# A minibinder for the copper chaperone PCu(A)C

Target sequence, PCu(A)C from Pseudomonadota: MRTSFFAAAALLAVSAFAQAHEYNAGQLHIEHPWALALPPTSPNGAAYFVVQNHGKENDTLLGADTPRAASAEVHEHVHKNGMMSMQKVDSVDVAPGKDLRFAPGGYHLMLMGLKQPLVAGERFPLTLHFRKAGDVPVEIVVESKAPAEQGGHEQHGH

Starting sequence of the 66-residue minibinder: DAAGRIRNPRIRRIAREWLAMLREDPEARRALVEVAWFTIHTSASREDQRAFERAVEEVEEALRRQ

In silico complex, binder last:
């Protein structure tokens, strides 16, 4: 089921979400979409977020797009044989009951050909493309610092 | 400076800006490095790619010793 015309209503709700940074799309919950502010000469950027699958079925992140950049691709930070590299990933599964984390040092959305510099405090729209959940519009918040804590709010055993 | 071995002056200027940001905000290191690595690997010579990677490693090592 497409939610395209619901996207306009969701855009209105996005302004209320500017402080919460949380989005629901069917069985998926998306948290904290952000990008790091970068020097104005940077032609590229990266975006990060967490996708939680609260459902019983697998879903797959197929890609993304944003009017802020010429294109967006899923990349993975890889360390092999003492060298770092970034590899394009065609798609990434989000298994039932699992999180897919886009965080520095792992998966990220590479924003290629930025149309404007990423300046802290700005917000810009980005649409995630899931196989089952469909097109999910979110707002990326440009941050002056990477979030330092990744488990400070979820201190419990594994 | 750590970027001084980069030969292409445009790439060297960009690298200096990124490395300065890295020194000021060490917690942003990984995100900055991911974007910088991609940008350098798509627009710089192999020699300048290696020079940049060494510069990042030097800055990161210095920060770990603090």
């Amino acid at each position: 089921m497409r939610t395209s015309f619901f996207a306009a209503a969701a855009l209105l709700a996005v302004s209320a979400f500017a402080q919460a940074h949380e989005y629901n799309a069917g069985q998926l919950h998306i948290e904290h979409p952000w990008a790091l502010a970068l020097p104005p000469t940077s032609p590229n950027g990266a975006a990060y977020f967490v996708v939680q699958n609260h459902g019983k079925e697998n879903d797959t992140l197929l890609g993304a797009d944003t009017p802020r950049a010429a294109s967006a691709e899923v990349h993975e930070h890889v360390h092999k044989n003492g060298m770092m590299s970034m590899q394009k990933v065609d798609s990434v599964d989000v298994a039932p009951g699992k999180d897919l984390r886009f965080a520095p040092g792992g998966y990220h959305l590479m924003l290629m050909g930025l149309k404007q510099p990423l300046v802290a405090g700005e917000r810009f729209p980005l649409t995630l493309h899931f196989r089952k959940a469909g097109d999910v519009p979110v707002e990326i918040v440009v941050e002056s610092k990477a979030p330092a804590e990744q488990g400070g709010h979820e201190q419990h055993g594994h | 400076d750590a970027a001084g071995r980069i030969r292409n002056p445009r790439i060297r200027r960009i690298a200096r800006e990124w490395l300065a940001m890295l020194r000021e905000d060490p917690e942003a290191r990984r995100a900055l490095v991911e974007v910088a690595w991609f940008t350098i690997h798509t627009s710089a010579s192999r020699e300048d790619q290696r020079a940049f990677e060494r510069a990042v490693e030097e800055v990161e090592e210095a920060l770990r010793r603090q």

The target site combined a face of strands, bearing L36, N44, Y48, several histidines and several methionines, with loops around P39 and P104. Binder helix 2 lay across the strands, presenting E34 to the polar side chains and V35, W37 and F38 to the surfaces nearby. Binder helix 1 met the target loop running from P39 to S42.

All structures and binding outcomes here were computed, and none was measured experimentally. Each mutant was made from, and compared with, the working design, meaning the best sequence up to that point.

## Around the rim of the site

D25N/E53K produced essentially unaltered predicted binding. Binder D25, in the loop between helices 1 and 2, had rested against target K145, whereas the neutral asparagine only grazed target S144. Binder K53, on helix 3, scarcely reached target G82. Other contacts shifted in both directions, with no evident net effect, and neither substitution was kept.

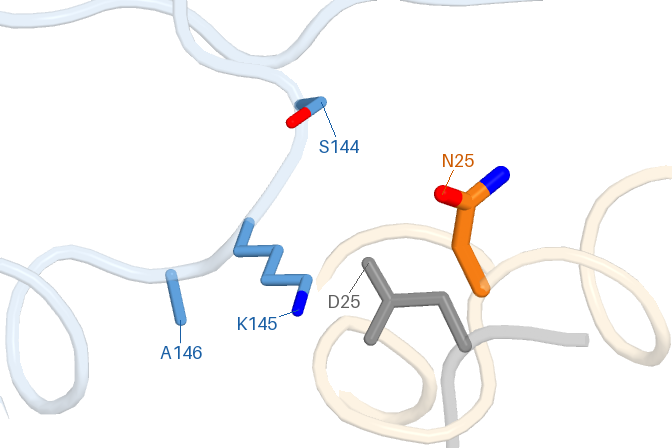
D25N beside target S144, K145 and A146, with the old side chain in gray, the new one in orange and target residues in blue. Here and below, any dashes link polar atoms that lie close in one sampled model; the discussion ignores those that don't recur across predictions.

With W37N, the binder was predicted to bind less tightly. The tryptophan on helix 2 had covered target M84, S85 and M86. The mutant could not be placed reliably, but a small polar amide was probably a poor partner for the two nonpolar methionines. Binder W37 stayed.

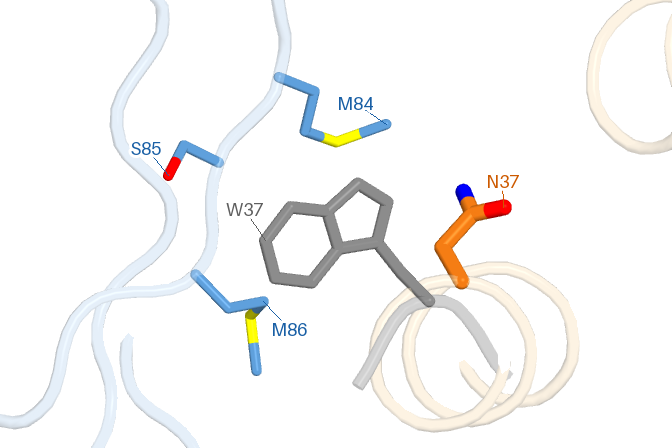
W37N with target M84, S85 and M86.

M21R neither helped nor hurt predicted binding. The methionine on helix 1 had leaned on target L36, while arginine instead hydrogen-bonded to the backbone of target A37 and S144, and binder L32 took up contact with target L36. The new interactions may have offset the old one. The starting sequence remained the working design.

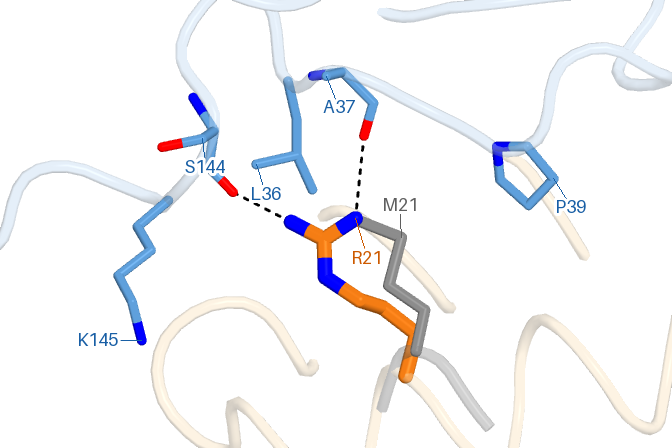
M21R with target L36, A37, P39, S144 and K145.

## Helix 1 and the target's proline-rich loop

With I14R/V33L, predicted affinity rose sharply. On helix 1, isoleucine had only brushed target T41, whereas the longer arginine lay against target P43. On helix 2, valine's contact with target M84 gave way to a marginal one between leucine and target M86. Arginine's hydrocarbon stem suits a proline ring and may explain the gain, although neither substitution was tested alone. Both entered the working design.

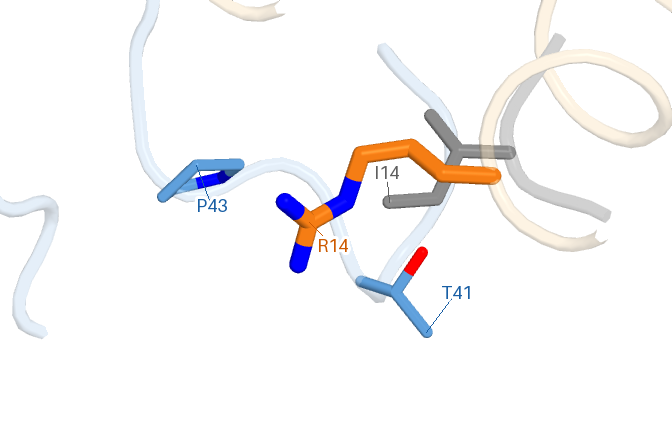
I14R with target T41 and P43.

Following W18Y, the modelled complex showed improved binding. In the working design, this helix 1 tryptophan had made only glancing contact with target P39 and S42. Tyrosine settled against both and hydrogen-bonded to the serine, suggesting that a smaller ring bearing a hydroxyl fitted the loop better. Binder M21 also regained contact with target L36, and binder E27 formed a salt bridge with target K145. W18Y was carried forward.

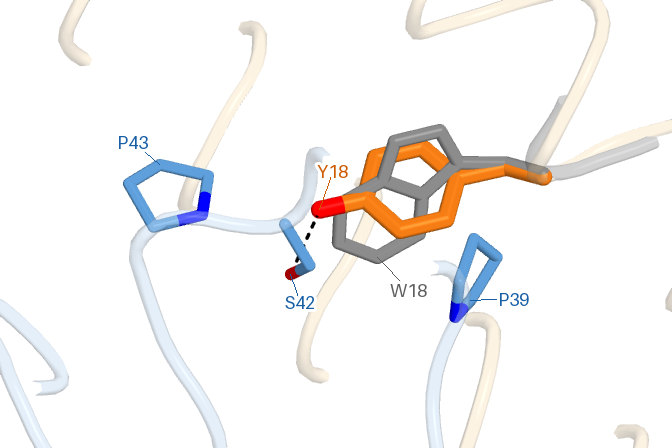
W18Y with target P39, S42 and P43.

## Helix 2 and the target's strands

E27F/R30H/L32K/T39V produced much weaker predicted binding. No dependable pose emerged, so only the old contacts offered clues. Phenylalanine could not preserve the salt bridge from binder E27 to target K145, and valine lacked the hydroxyl of binder T39, which had hydrogen-bonded to target N44. Binder R30 had lain against target P104, and L32K introduced a charge where leucine had bordered target L36 and L38. Any of these could have contributed, and all were discarded.

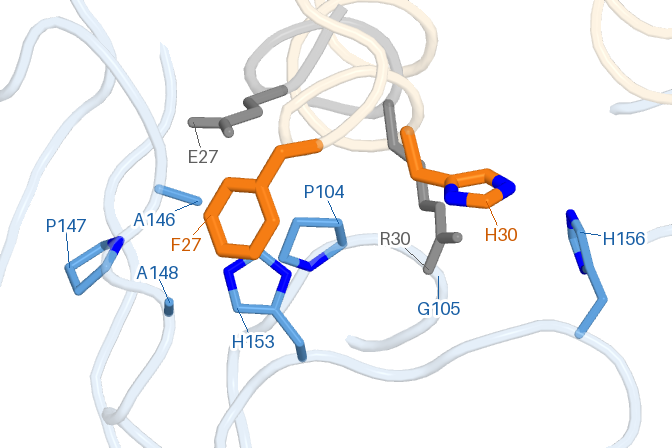
R30H and E27F with target residues including P104, G105, A146 and P147.

With D25Y/E34D, the binder was predicted to bind about as tightly. Binder E34 had hydrogen-bonded to target Y48, H77, H108 and the backbone of G105. The shorter aspartate kept the bonds to target Y48 and G105 and still rested on H108, which may have been enough. Binder Y25 found no lasting partner, and the salt bridge to target K145 disappeared. The pair was not adopted.

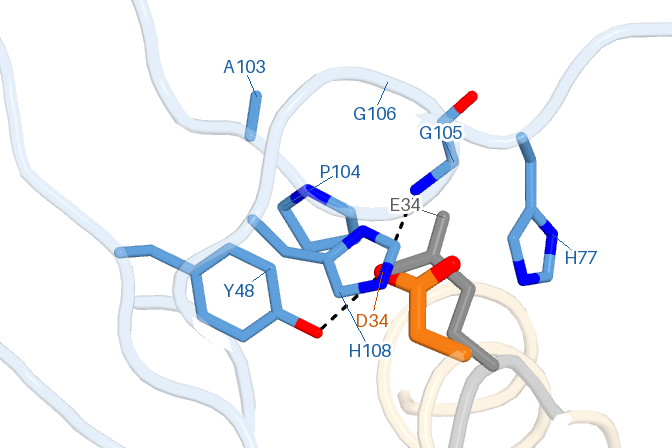
E34D with target residues including Y48, H77, G105 and H108.

Y18F/A28E/A31Q/E34M severely hurt predicted binding and left the binder's placement uncertain. The substitutions removed the hydroxyl facing target S42 and the carboxylate facing target Y48, H77 and H108. They also replaced two alanines next to target L36 with larger polar residues. Lost hydrogen bonds and crowding were both plausible causes, but could not be separated. The working design was unchanged.

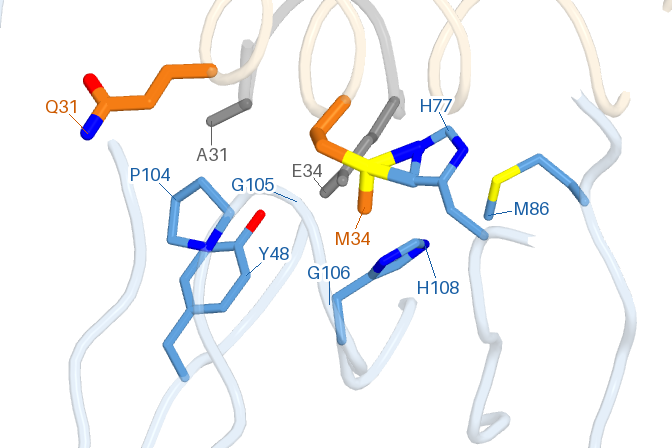
E34M and A31Q with target residues including Y48, H77, P104 and H108.

With F38S, predicted affinity fell steeply. The phenylalanine on helix 2 had nestled among target N44, H75, M110 and M112, of which serine reached only M110. Helix 1 also lost contacts with target T41 and L36. This single substitution isolated the importance of binder F38, whose broad ring probably buried a surface that serine was too small and polar to cover. Phenylalanine was retained.

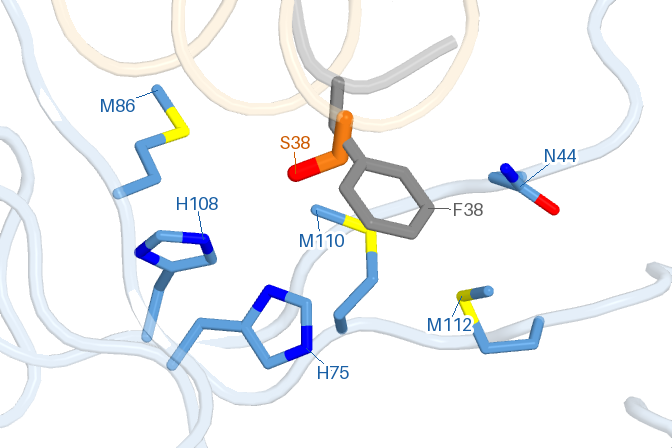
F38S with target residues including N44, H75, M110 and M112.

Following W37V, the complex showed little change in computed binding. Valine kept contact with target M84 but not S85 or M86. Binder M21 moved from target L36 to L38, which binder L32 also reached, and binder E27 parted from target K145. Since asparagine had done worse, albeit in an earlier sequence, nonpolar character seemed to matter more than size at position 37. The working design kept tryptophan.

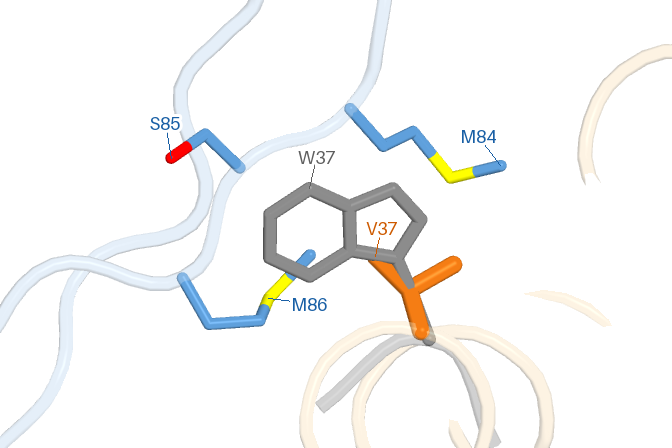
W37V with target M84, S85 and M86.

## The surface around target P104 and Y48

E17N/D25R/R30D/E34D produced tighter predicted binding. Binder N17 preserved the contact with target P39 and the hydrogen bond to T41. Binder R25 skimmed target S144, and binder D30 sat against target P104 as arginine had. Binder D34 again bonded to target Y48 and G105, and the salt bridge to target K145 was lost. These contacts did not explain the gain, and no one substitution could be credited. All four joined the working design.

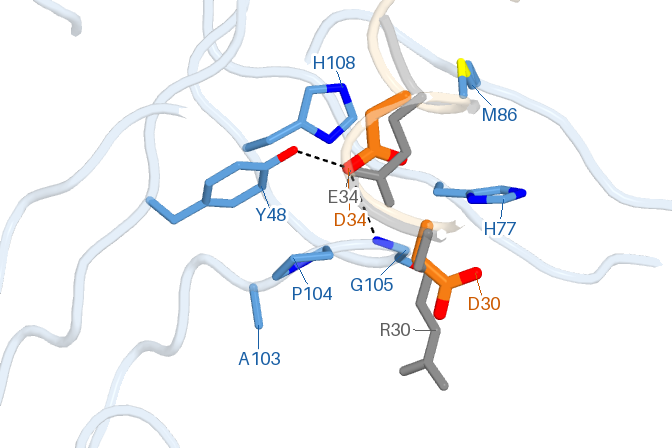
E34D and R30D with target residues including Y48, H77, P104, G105 and H108.

With A31F/L33W, the binder was expected to bind far less tightly. Binder F31 met the same target residues as alanine had, L36, Y48 and P104, so its ring may have crowded an already snug space. Binder W33 reached target H77 and M84, where leucine had held no steady contact, while binder E27 lost touch with target K145. Added contact was thus no guarantee of a better fit, and the pair was dropped.

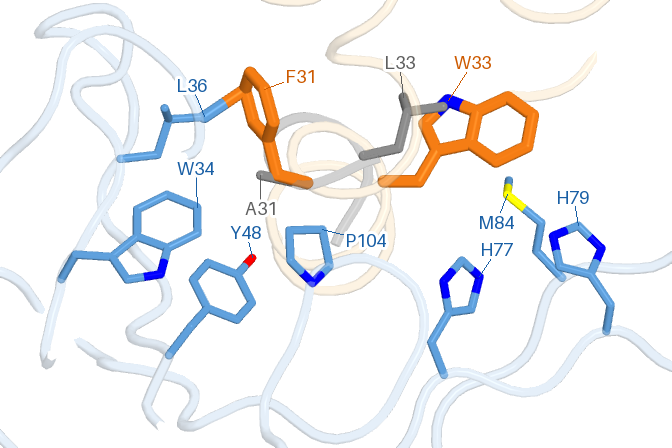
A31F and L33W with target residues including L36, Y48, H77, M84 and P104.

D30Y/V35Y greatly hurt computed binding, and no reliable arrangement of the complex was found. Binder V35 had fitted closely against target L38, N44, G45 and A46, probably leaving little room for tyrosine. The other tyrosine, replacing the aspartate beside target P104, could also have contributed. Neither was kept.

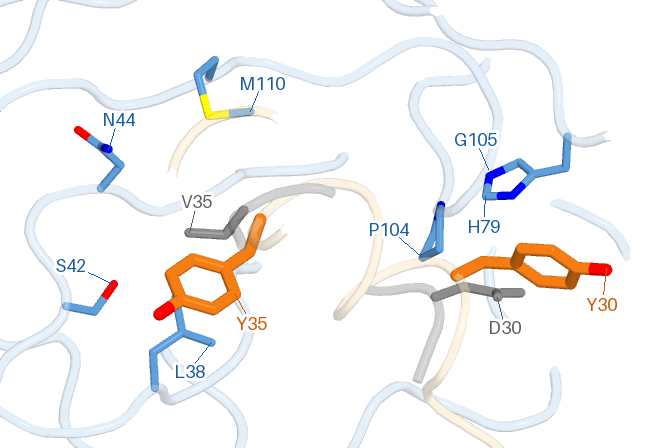
V35Y and D30Y with target residues including L38, N44, P104 and G105.

With D30E, predicted affinity stayed about where it was. Glutamate lengthened the side chain by one methylene while preserving both its charge and its contact with target P104. Exact reach seemed unimportant here, and binder D30 remained.

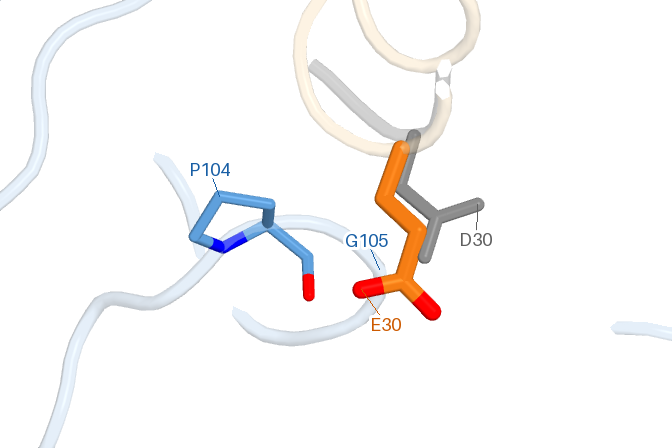
D30E with target P104 and G105.

## The patch from target L36 to P39

Following R13K/M21I, the modelled complex showed impaired binding. Binder position 13 only grazed target T41 with either basic residue. Binder M21, however, had spanned target L36, L38 and P39, while isoleucine touched only the proline. The shorter reach of the branched side chain was the likelier cause, though it was not isolated. Both substitutions were set aside.

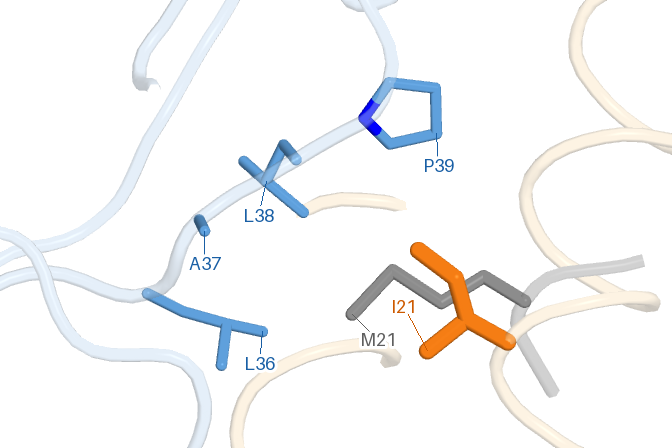
M21I with target L36, A37, L38 and P39.

N17Q/M21Y/A31L/L33D produced far weaker predicted binding. Binder Q17 kept the hydrogen bond to target T41 but left P39, and binder E27 left target K145. Otherwise contacts grew: binder Y21 lay along target L36 to P39 and bonded to the A37 backbone, binder L31 additionally reached target W34, and binder D33 met target M84. The contacts gave no clear explanation, although enlarging binder A31 had again accompanied a large loss, and a carboxylate suits a methionine surface poorly. The working design stood.

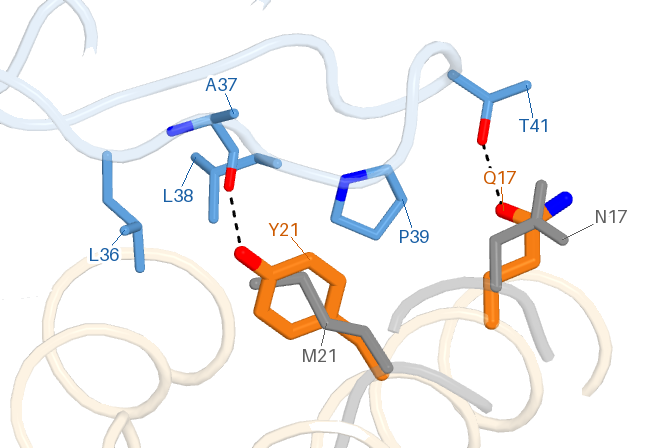
M21Y and N17Q with target L36, A37, L38, P39 and T41.

## The flank at target H77 and M84

With L33Y, the binder was predicted to bind about as tightly as before. Tyrosine reached target M84, whereas leucine had lacked a steady partner, but the contact brought no evident benefit and the substitution was not kept. Tolerance of a ring here suggested that A31F had been the more damaging half of A31F/L33W, although tryptophan is bulkier than tyrosine.

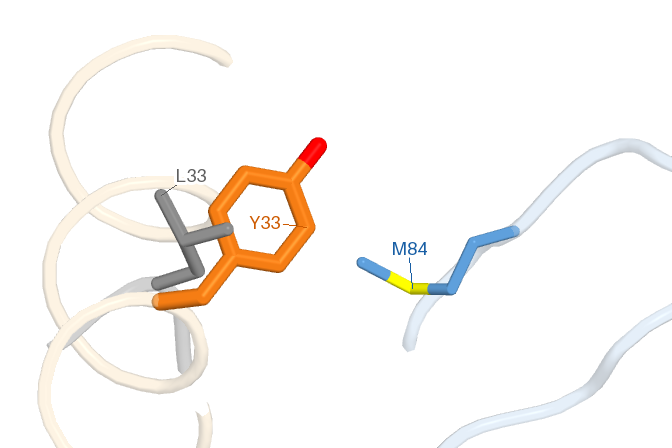
L33Y with target M84.

D30V/D34H hurt predicted binding. Binder V30 still rested on target P104. Binder H34 hydrogen-bonded to target H77 and H108 and touched M86, but gave up aspartate's bonds to target Y48 and G105. Those bonds may have been the more valuable, although the mutant also removed two negative charges together. It was not carried forward.

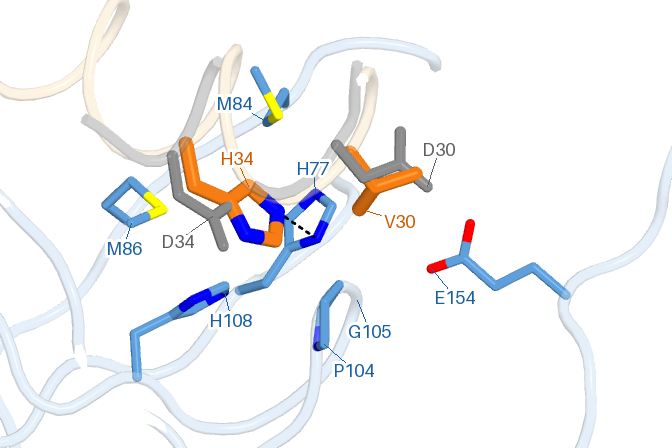
D34H and D30V with target residues including H77, M86, P104, G105 and H108.

## The interface as a whole

The best design combined I14R/E17N/W18Y/D25R/R30D/V33L/E34D. It was predicted to bind far better than the starting sequence, and its interface was modelled with confidence.

Final sequence: DAAGRIRNPRIRRRARNYLAMLRERPEARDALLDVAWFTIHTSASREDQRAFERAVEEVEEALRRQ

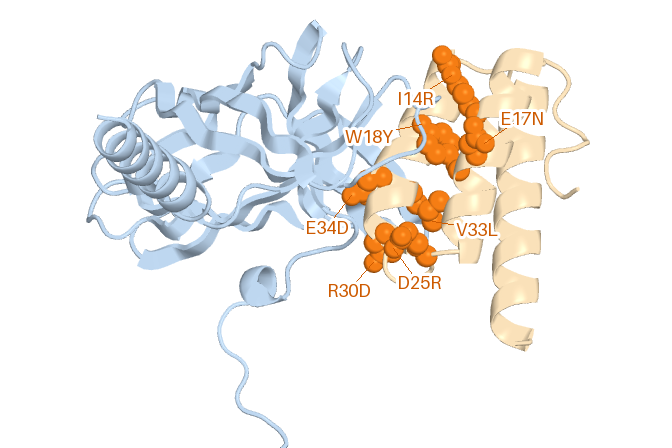
The whole final complex, with the target in pale blue, the binder in pale orange and side chains that differ from the start as orange spheres.

The predictions favored a binder anchored by helix 2. The clearest need was a large nonpolar side chain at position 38, supplied by phenylalanine against target H75, M110 and M112. The better designs also had aspartate or glutamate at 34, bonded to target Y48 and G105, and a nonpolar residue at 37. Alanine at 31, valine at 35 and threonine at 39 completed this face, although the evidence for them came only from combined substitutions.

On helix 1, the predictions favored side chains that followed the target loop: tyrosine at 18 for target S42 and, less certainly, arginine at 14 for target P43, a hydrogen-bonding residue at 17 for target T41, and a long, flexible residue at 21. Binder positions 25, 30 and 33 accepted more variety. The changes to avoid were small polar residues at 37 or 38 and, probably, added bulk at 31 or 35 and loss of the carboxylate at 34.